Researcher: The target is a bacterial cupin: MIDCVRRNRGMIRNINDVPMETIEMEGVKNASMAVMIGRSDGAPNFALRSITVEPGGYTPKHSHDFEHEVYVVEGSGTILLGEKMHDIKAGDVIYVEADLEHQFKAQGGELRFLCMVPAHRSCGEPTPGSEGGVS

The starting minibinder is: QPVDFSRFKTIWAVARWVQRQARAHGDDELAEEATERFFGSGAVETLEEAIAYGRWVEERLRRQAQ

Predicted structure:
Amino acid sequence: MIDCVRRNRGMIRNINDVPMETIEMEGVKNASMAVMIGRSDGAPNFALRSITVEPGGYTPKHSHDFEHEVYVVEGSGTILLGEKMHDIKAGDVIYVEADLEHQFKAQGGELRFLCMVPAHRSCGEPTPGSEGGVS
Amino acid sequence: QPVDFSRFKTIWAVARWVQRQARAHGDDELAEEATERFFGSGAVETLEEAIAYGRWVEERLRRQAQ
């Protein structure tokens, strides 16, 4: 079996060993991200990303057509879920329904969380909604 | 003026350029799509993928200028 079928192969990585990159885009302040596990590791279904928000920082206020699953690794802050703000802290898990607007903000100190998003499959299957270089 | 995409060293440098170009052309929808493409989803994981998207954006905005 050597085609597009991925085999589970063990891999262990400490999240503190992956270099974080500062996010440069609209609606973001003092936040960084790295892909902890993704397509380059052979993960077929999900990308696991780490996001760190510094004091006074925030992620974009946005929504997407898939759900979001989050684990808060350390620190504290808030999450906007639709129209309501919620306090969050280390150890919290967060479910964000598809199309629900959300935004994370750090409070007091650094906020770090892991988030799961769909992996973009590249093994010959069509990517829904992809604009891959078509004019 | 063709863009030299080899100058971009990170995914986020491309993201910033895309959104600045989108806003300069009045294409707010494109700027918002870039947020989802770069941050909200797993669509862009590598610099090569980011640059490919950047080239597509350049062509789209060039055609809009007609």
């Amino acid at each position: 079996m050597i085609d597009c079928v991925r085999r589970n192969r063990g891999m262990i990585r400490n999240i503190n060993d992956v270099p974080m990159e500062t996010i440069e885009m609209e609606g973001v302040k003092n936040a960084s991200m790295a892909v902890m596990i993704g397509r380059s590791d052979g993960a077929p279904n999900f990308a696991l990303r780490s996001i760190t928000v510094e004091p006074g920082g925030y992620t974009p206020k946005h929504s997407h057509d898939f759900e979001h699953e989050v684990y808060v690794v350390e620190g504290s802050g808030t999450i906007l879920l639709g129209e309501k703000m919620h306090d969050i802290k280390a150890g919290d898990v967060i479910y964000v329904e598809a199309d629900l607007e959300h935004q994370f903000k750090a409070q007091g100190g650094e906020l770090r969380f892991l988030c799961m998003v769909p992996a973009h499959r590249s093994c010959g299957e069509p990517t829904p909604g992809s604009e891959g270089g078509v004019s | 003026q063709p863009v030299d995409f080899s100058r971009f060293k990170t995914i986020w440098a491309v993201a910033r350029w895309v959104q600045r170009q989108a806003r300069a052309h009045g294409d707010d929808e494109l700027a918002e799509e870039a947020t989802e493409r770069f941050f909200g989803s797993g669509a862009v994981e590598t610099l090569e993928e980011a640059i490919a998207y950047g080239r597509w954006v350049e062509e789209r905005l060039r055609r809009q200028a007609q």

Modeller: Every structure and binding outcome here is computed rather than measured.

Researcher: What does G42→S do to the binder?

Modeller: Computed binding goes down. Glycine and serine at this loop position both hydrogen-bond through their backbone to the target's R39, and serine adds bonds to the backbone of P118 and H120. Elsewhere, binder E36 comes near the like-charged target D65, which may offset them. The starting design remains the parent.

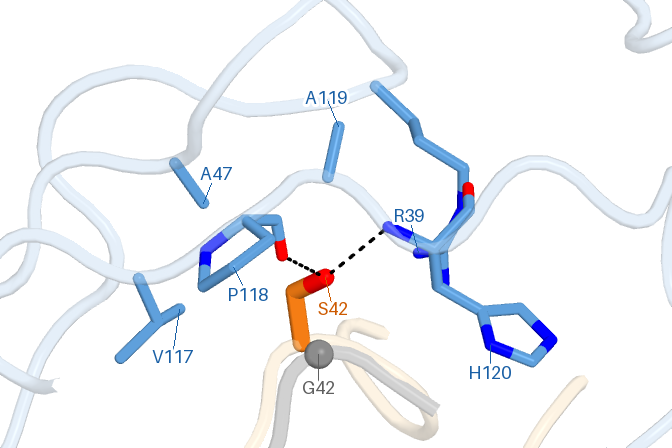
G42→S beside target R39, P118 and H120, with the old side chain gray, the new one orange and target residues blue. These views use one predicted model apiece and draw its polar contacts as dashes; only those that persist from model to model count as bonds in the text.

Researcher: And next door, S41→T?

Modeller: It scores level with the parent and is not kept. Threonine preserves serine's backbone hydrogen bond to target R49 and its packing against F66, so an extra methyl group seems to be tolerated.

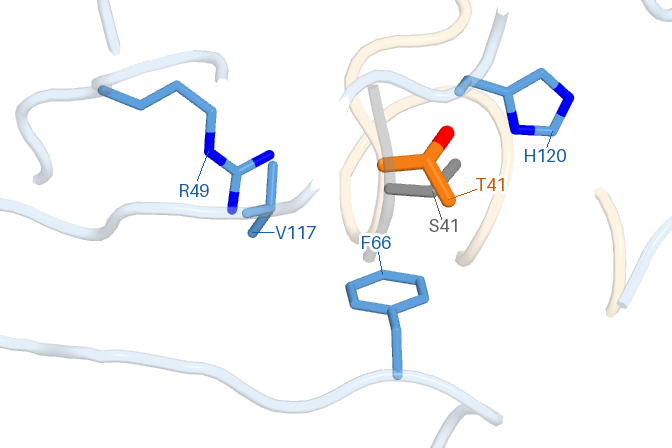
S41→T with target R49 and F66.

Researcher: What about E36→I, in the second helix?

Modeller: That is a predicted gain, and it becomes the parent. Glutamate lay against target H62 and hydrogen-bonded to it, whereas isoleucine rests on H64 and F66. Those rings probably suit a nonpolar side chain, which is easier to bury than a charge. Binder F39 also trades contact with target H62 for M33.

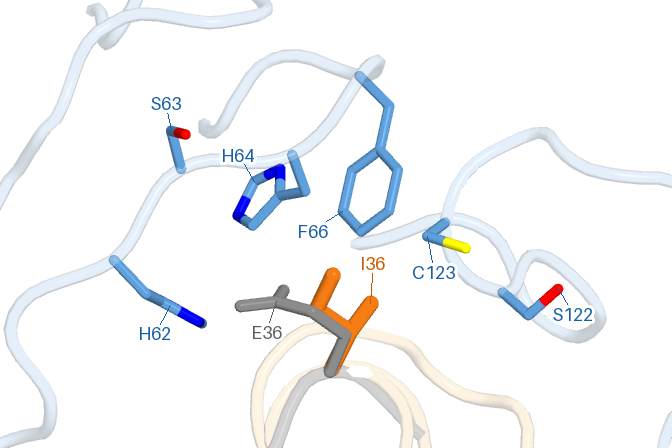
E36→I with target H62, H64 and F66.

Researcher: How does A52→R fare in the third helix?

Modeller: Computed binding holds steady, so alanine stays. Neither residue makes a lasting contact with the target, leaving the new charge without an evident partner.

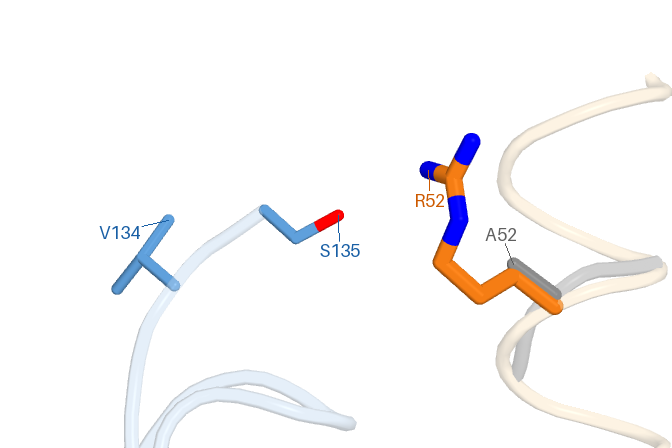
A52→R with target V134 and S135.

Researcher: What does G42→S do now that I36 is present?

Modeller: This time it scores about the same as the parent. Serine again retains the bond to target R39 and reaches the backbone of P118 and H120. The added hydrogen bonds bring no predicted advantage, and glycine stays.

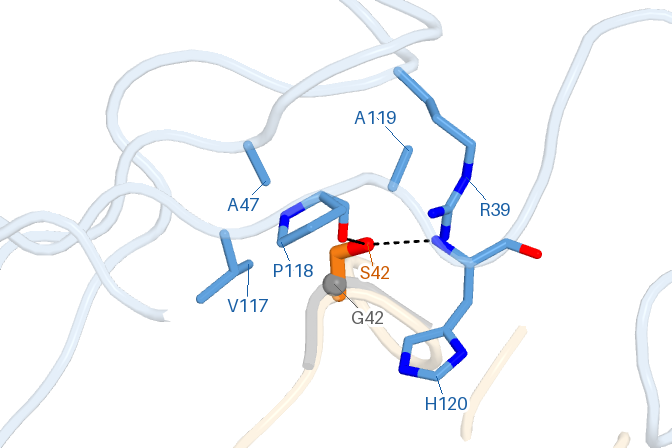
G42→S with target R39, P118 and H120.

Researcher: What happens with A13→S, in the first helix?

Modeller: Predicted binding is essentially unchanged. Alanine and serine both just graze target E24, so the hydroxyl appears to have little to do. The change is set aside.

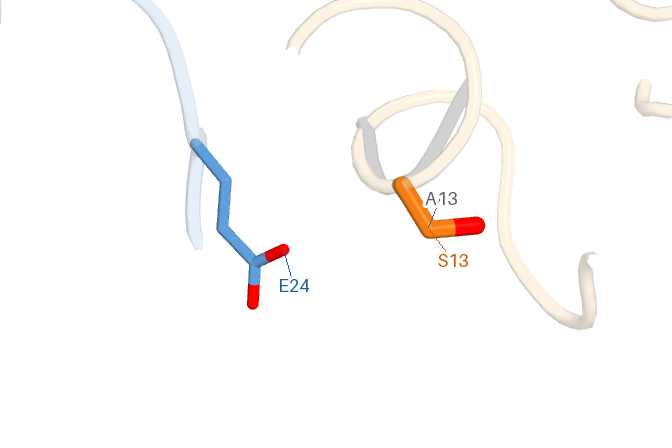
A13→S with target E24.

Researcher: And Q19→W, farther along that helix?

Modeller: It brings a large predicted loss. Glutamine lies against target M25 and E26 and hydrogen-bonds to the backbone of E26. Tryptophan touches both residues but loses the bond, which suggests that this target loop needs a well-placed polar group more than bulk.

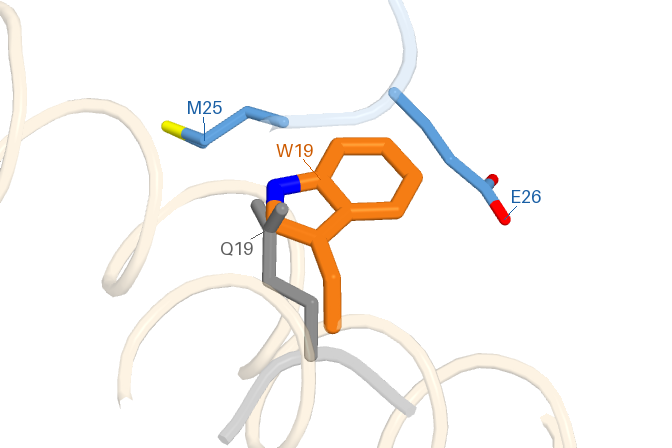
Q19→W with target M25 and E26.

Researcher: What comes of S41→Y?

Modeller: It scores far below the parent. Tyrosine spreads across target F66, P118, H120 and R121, but the backbone hydrogen bond to R49 disappears. Binder I36 also leaves F66, and binder R16 loses a salt bridge to target E24. Since threonine was tolerated, the ring is probably too large to let this loop settle.

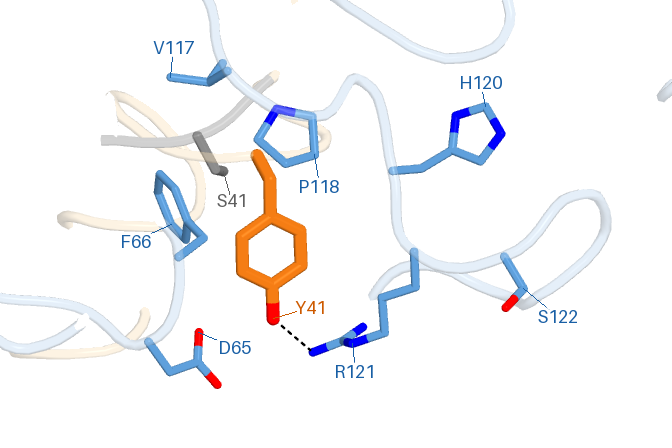
S41→Y with target F66, P118, H120 and R121.

Researcher: How does I36→H compare?

Modeller: The change is predicted to impair binding. Histidine gains a hydrogen bond to the backbone of target S63 but gives up isoleucine's packing on H64 and F66. As with glutamate, a polar contact seems worth less here than covering those rings, so I36 stays.

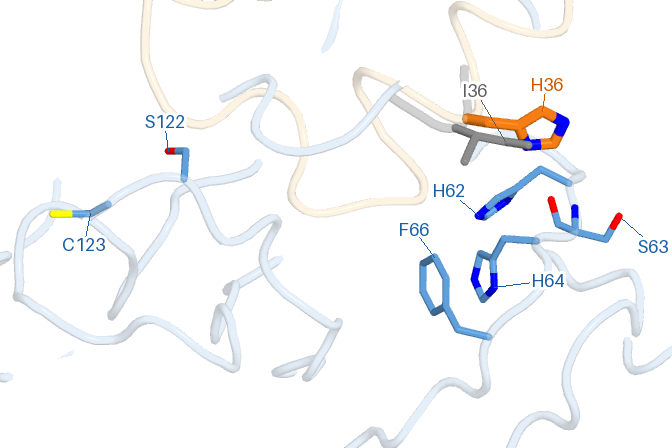
I36→H with target S63, H64 and F66.

Researcher: What about W56→Y, in the third helix?

Modeller: Computed binding falls, and tryptophan is retained. It has no consistent target contact in this parent, while tyrosine touches G129. Binder W12 also exchanges packing on target T22 for a hydrogen bond to E21. These contacts do not clearly explain the loss.

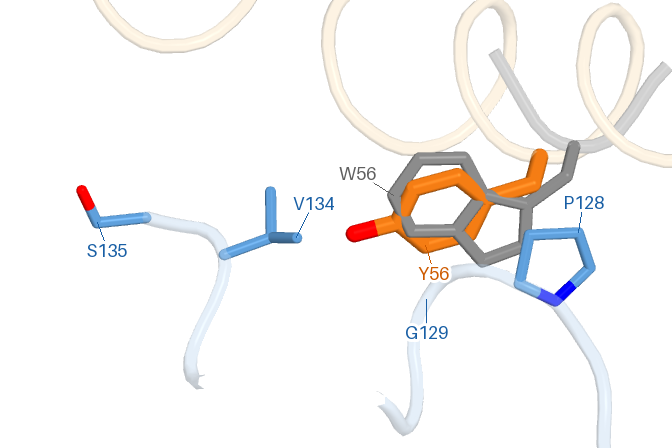
W56→Y with target P128 and G129.

Researcher: And I11→K, early in the first helix?

Modeller: It scores above the parent and replaces it. Isoleucine only brushes target E21, and lysine only brushes E21 and V35. Farther away, binder E33 gains a salt bridge to target R121 and I36 packs against that arginine, although binder R37 now sits near its like charge and E45 loses its bridge to target R39. A positive charge may suit the acidic stretch around E21, but lysine forms no salt bridge there, so the cause is uncertain.

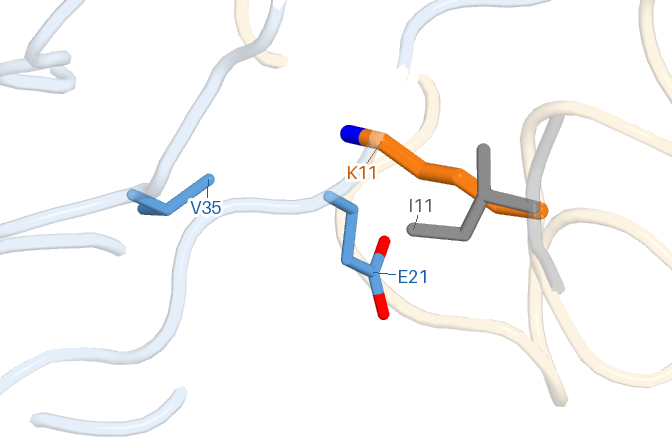
I11→K with target E21 and V35.

Researcher: What does F39→V do, in the second helix?

Modeller: It gives a predicted loss. Phenylalanine nestles among target I23, M25, M33, I51, T59 and P60. Valine keeps the backbone hydrogen bond to R49, but of that group it reaches only I23 and P60. It probably leaves this largely hydrophobic pocket underfilled, and F39 stays.

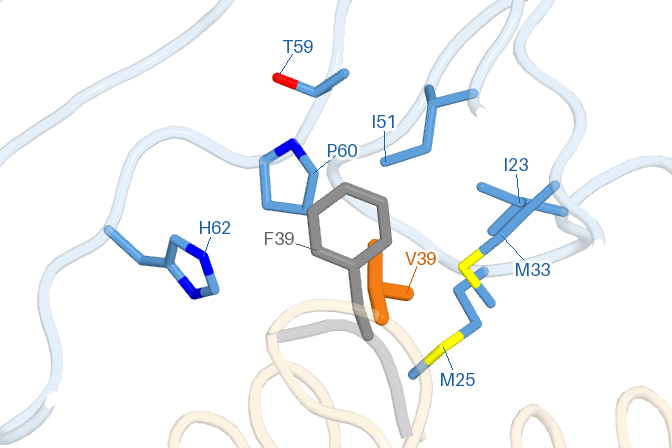
F39→V with target I23, M25, M33, I51, T59 and P60.

Researcher: How about R23→Y, back in the first helix?

Modeller: Computed binding goes down sharply. Arginine forms a salt bridge with target E26; tyrosine still lies against that glutamate but cannot pair with its charge. Binder I36 also loses target H64, F66 and R121, so the salt bridge may help hold the wider interface in position. R23 stays.

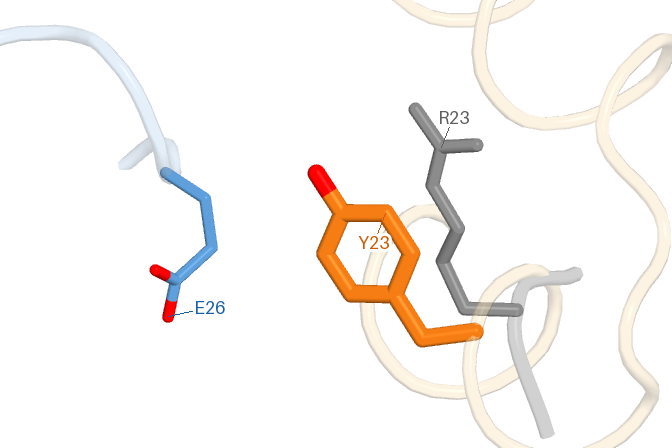
R23→Y with target E26.

Researcher: And T10→S, in the loop before that helix?

Modeller: The prediction hardly moves, and threonine is kept. Either residue makes only glancing contact with target E21, so the methyl group seems to matter little.

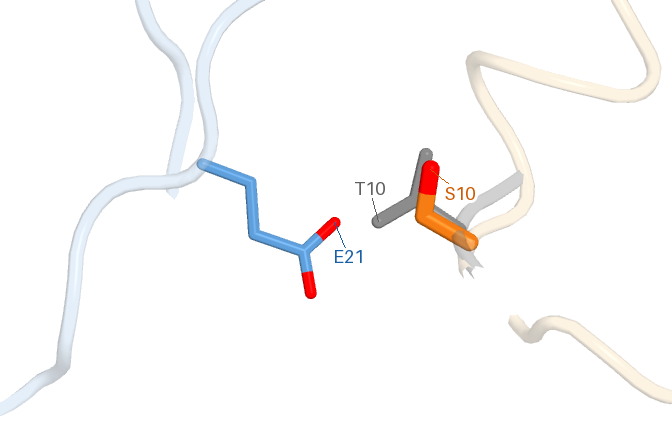
T10→S with target E21.

Researcher: How does G42→S fare with both K11 and I36 in place?

Modeller: It scores below the parent. Glycine now makes a backbone-to-backbone hydrogen bond with target P118 as well as its bond to R39. Serine keeps R39 but exchanges P118 for the backbone of H120, while binder E33 and I36 lose hold of target R121. Even a small side chain may shift the fit here.

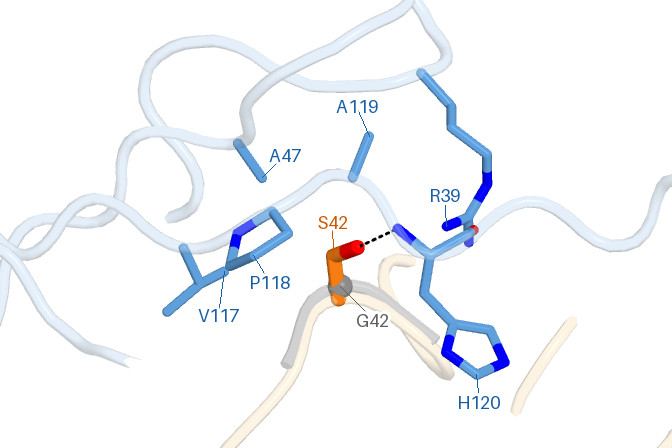
G42→S with target R39, P118 and H120.

Researcher: And G42→E at the same position?

Modeller: That is predicted to weaken binding. Glutamate keeps the bond to target R39, packs against A47 and R49 and forms a salt bridge with R49, but loses the backbone bond to P118. Neither replacement outscores glycine, which suggests that its small size or backbone freedom suits this loop. It stays.

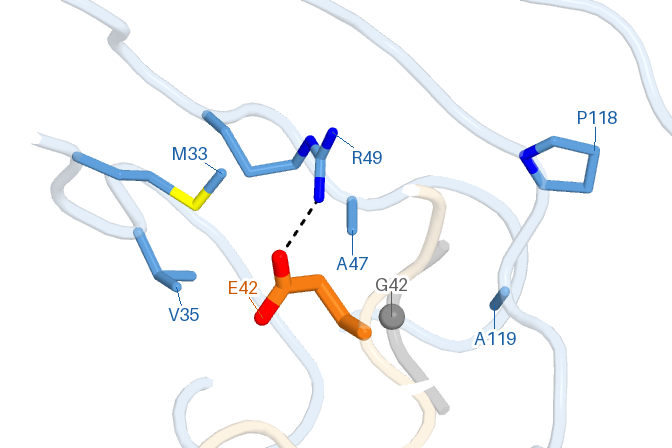
G42→E with target A47, R49 and P118.

Researcher: What does A52→R do in this parent?

Modeller: Computed binding is again about even. Alanine now touches target G129, and arginine does the same without finding a charged partner. The change is not carried forward.

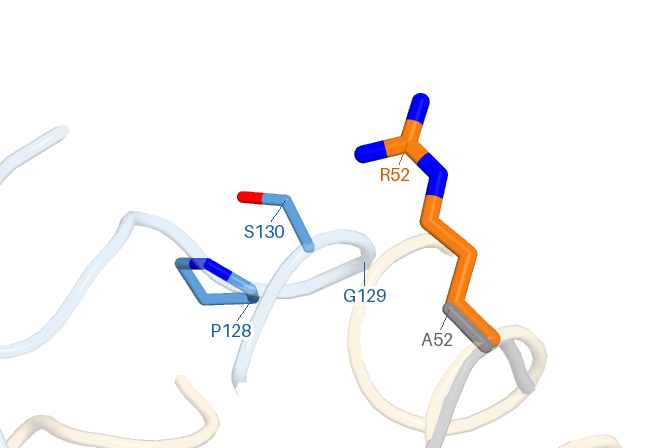
A52→R with target P128, G129 and S130.

Researcher: Which design comes out best overall?

Modeller: The one carrying I11→K/E36→I. Its predicted binding is far above that of the starting design, and its interface is modelled with confidence.

Its sequence is: QPVDFSRFKTKWAVARWVQRQARAHGDDELAEEATIRFFGSGAVETLEEAIAYGRWVEERLRRQAQ

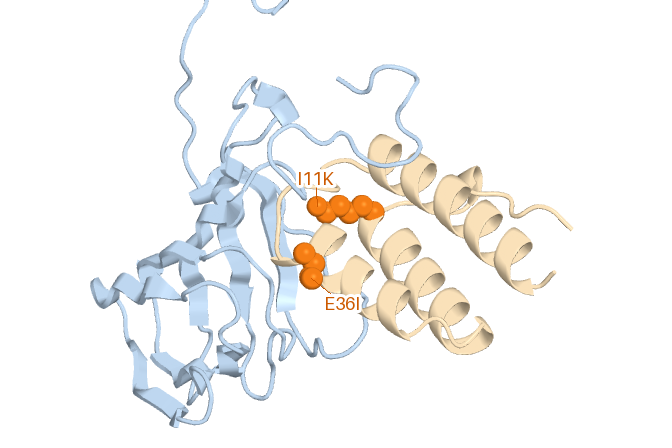
The final complex, with the target pale blue, the binder pale orange and the side chains that differ from the start as orange spheres.

Researcher: So what does this target want from a binder?

Modeller: The predictions favor nonpolar packing from the second helix: a large aromatic at 39 to fill the pocket around target I23, M33 and I51, and isoleucine at 36 against H64 and F66. Along the first helix they favor Q19 for its hydrogen bond to the backbone of target E26, and R23 for pairing with its charge. The loop does best with a small residue at 41 and glycine at 42, whose backbones bond to target R49, R39 and P118.

K11 and W56 are also preferred, for less clear reasons. Binder W12 covers target E21 through M25, R16 pairs with E24, and E45 and E49 engage R39, though no trial changes these four. The substitutions at 10, 13 and 52 make little predicted difference.

The predictions argue against bulky aromatics at 19, 23 or 41, a small residue at 39, and polar residues at 36. Above all, avoid trading an existing backbone hydrogen bond or charge pair for a bigger side chain that merely touches the target.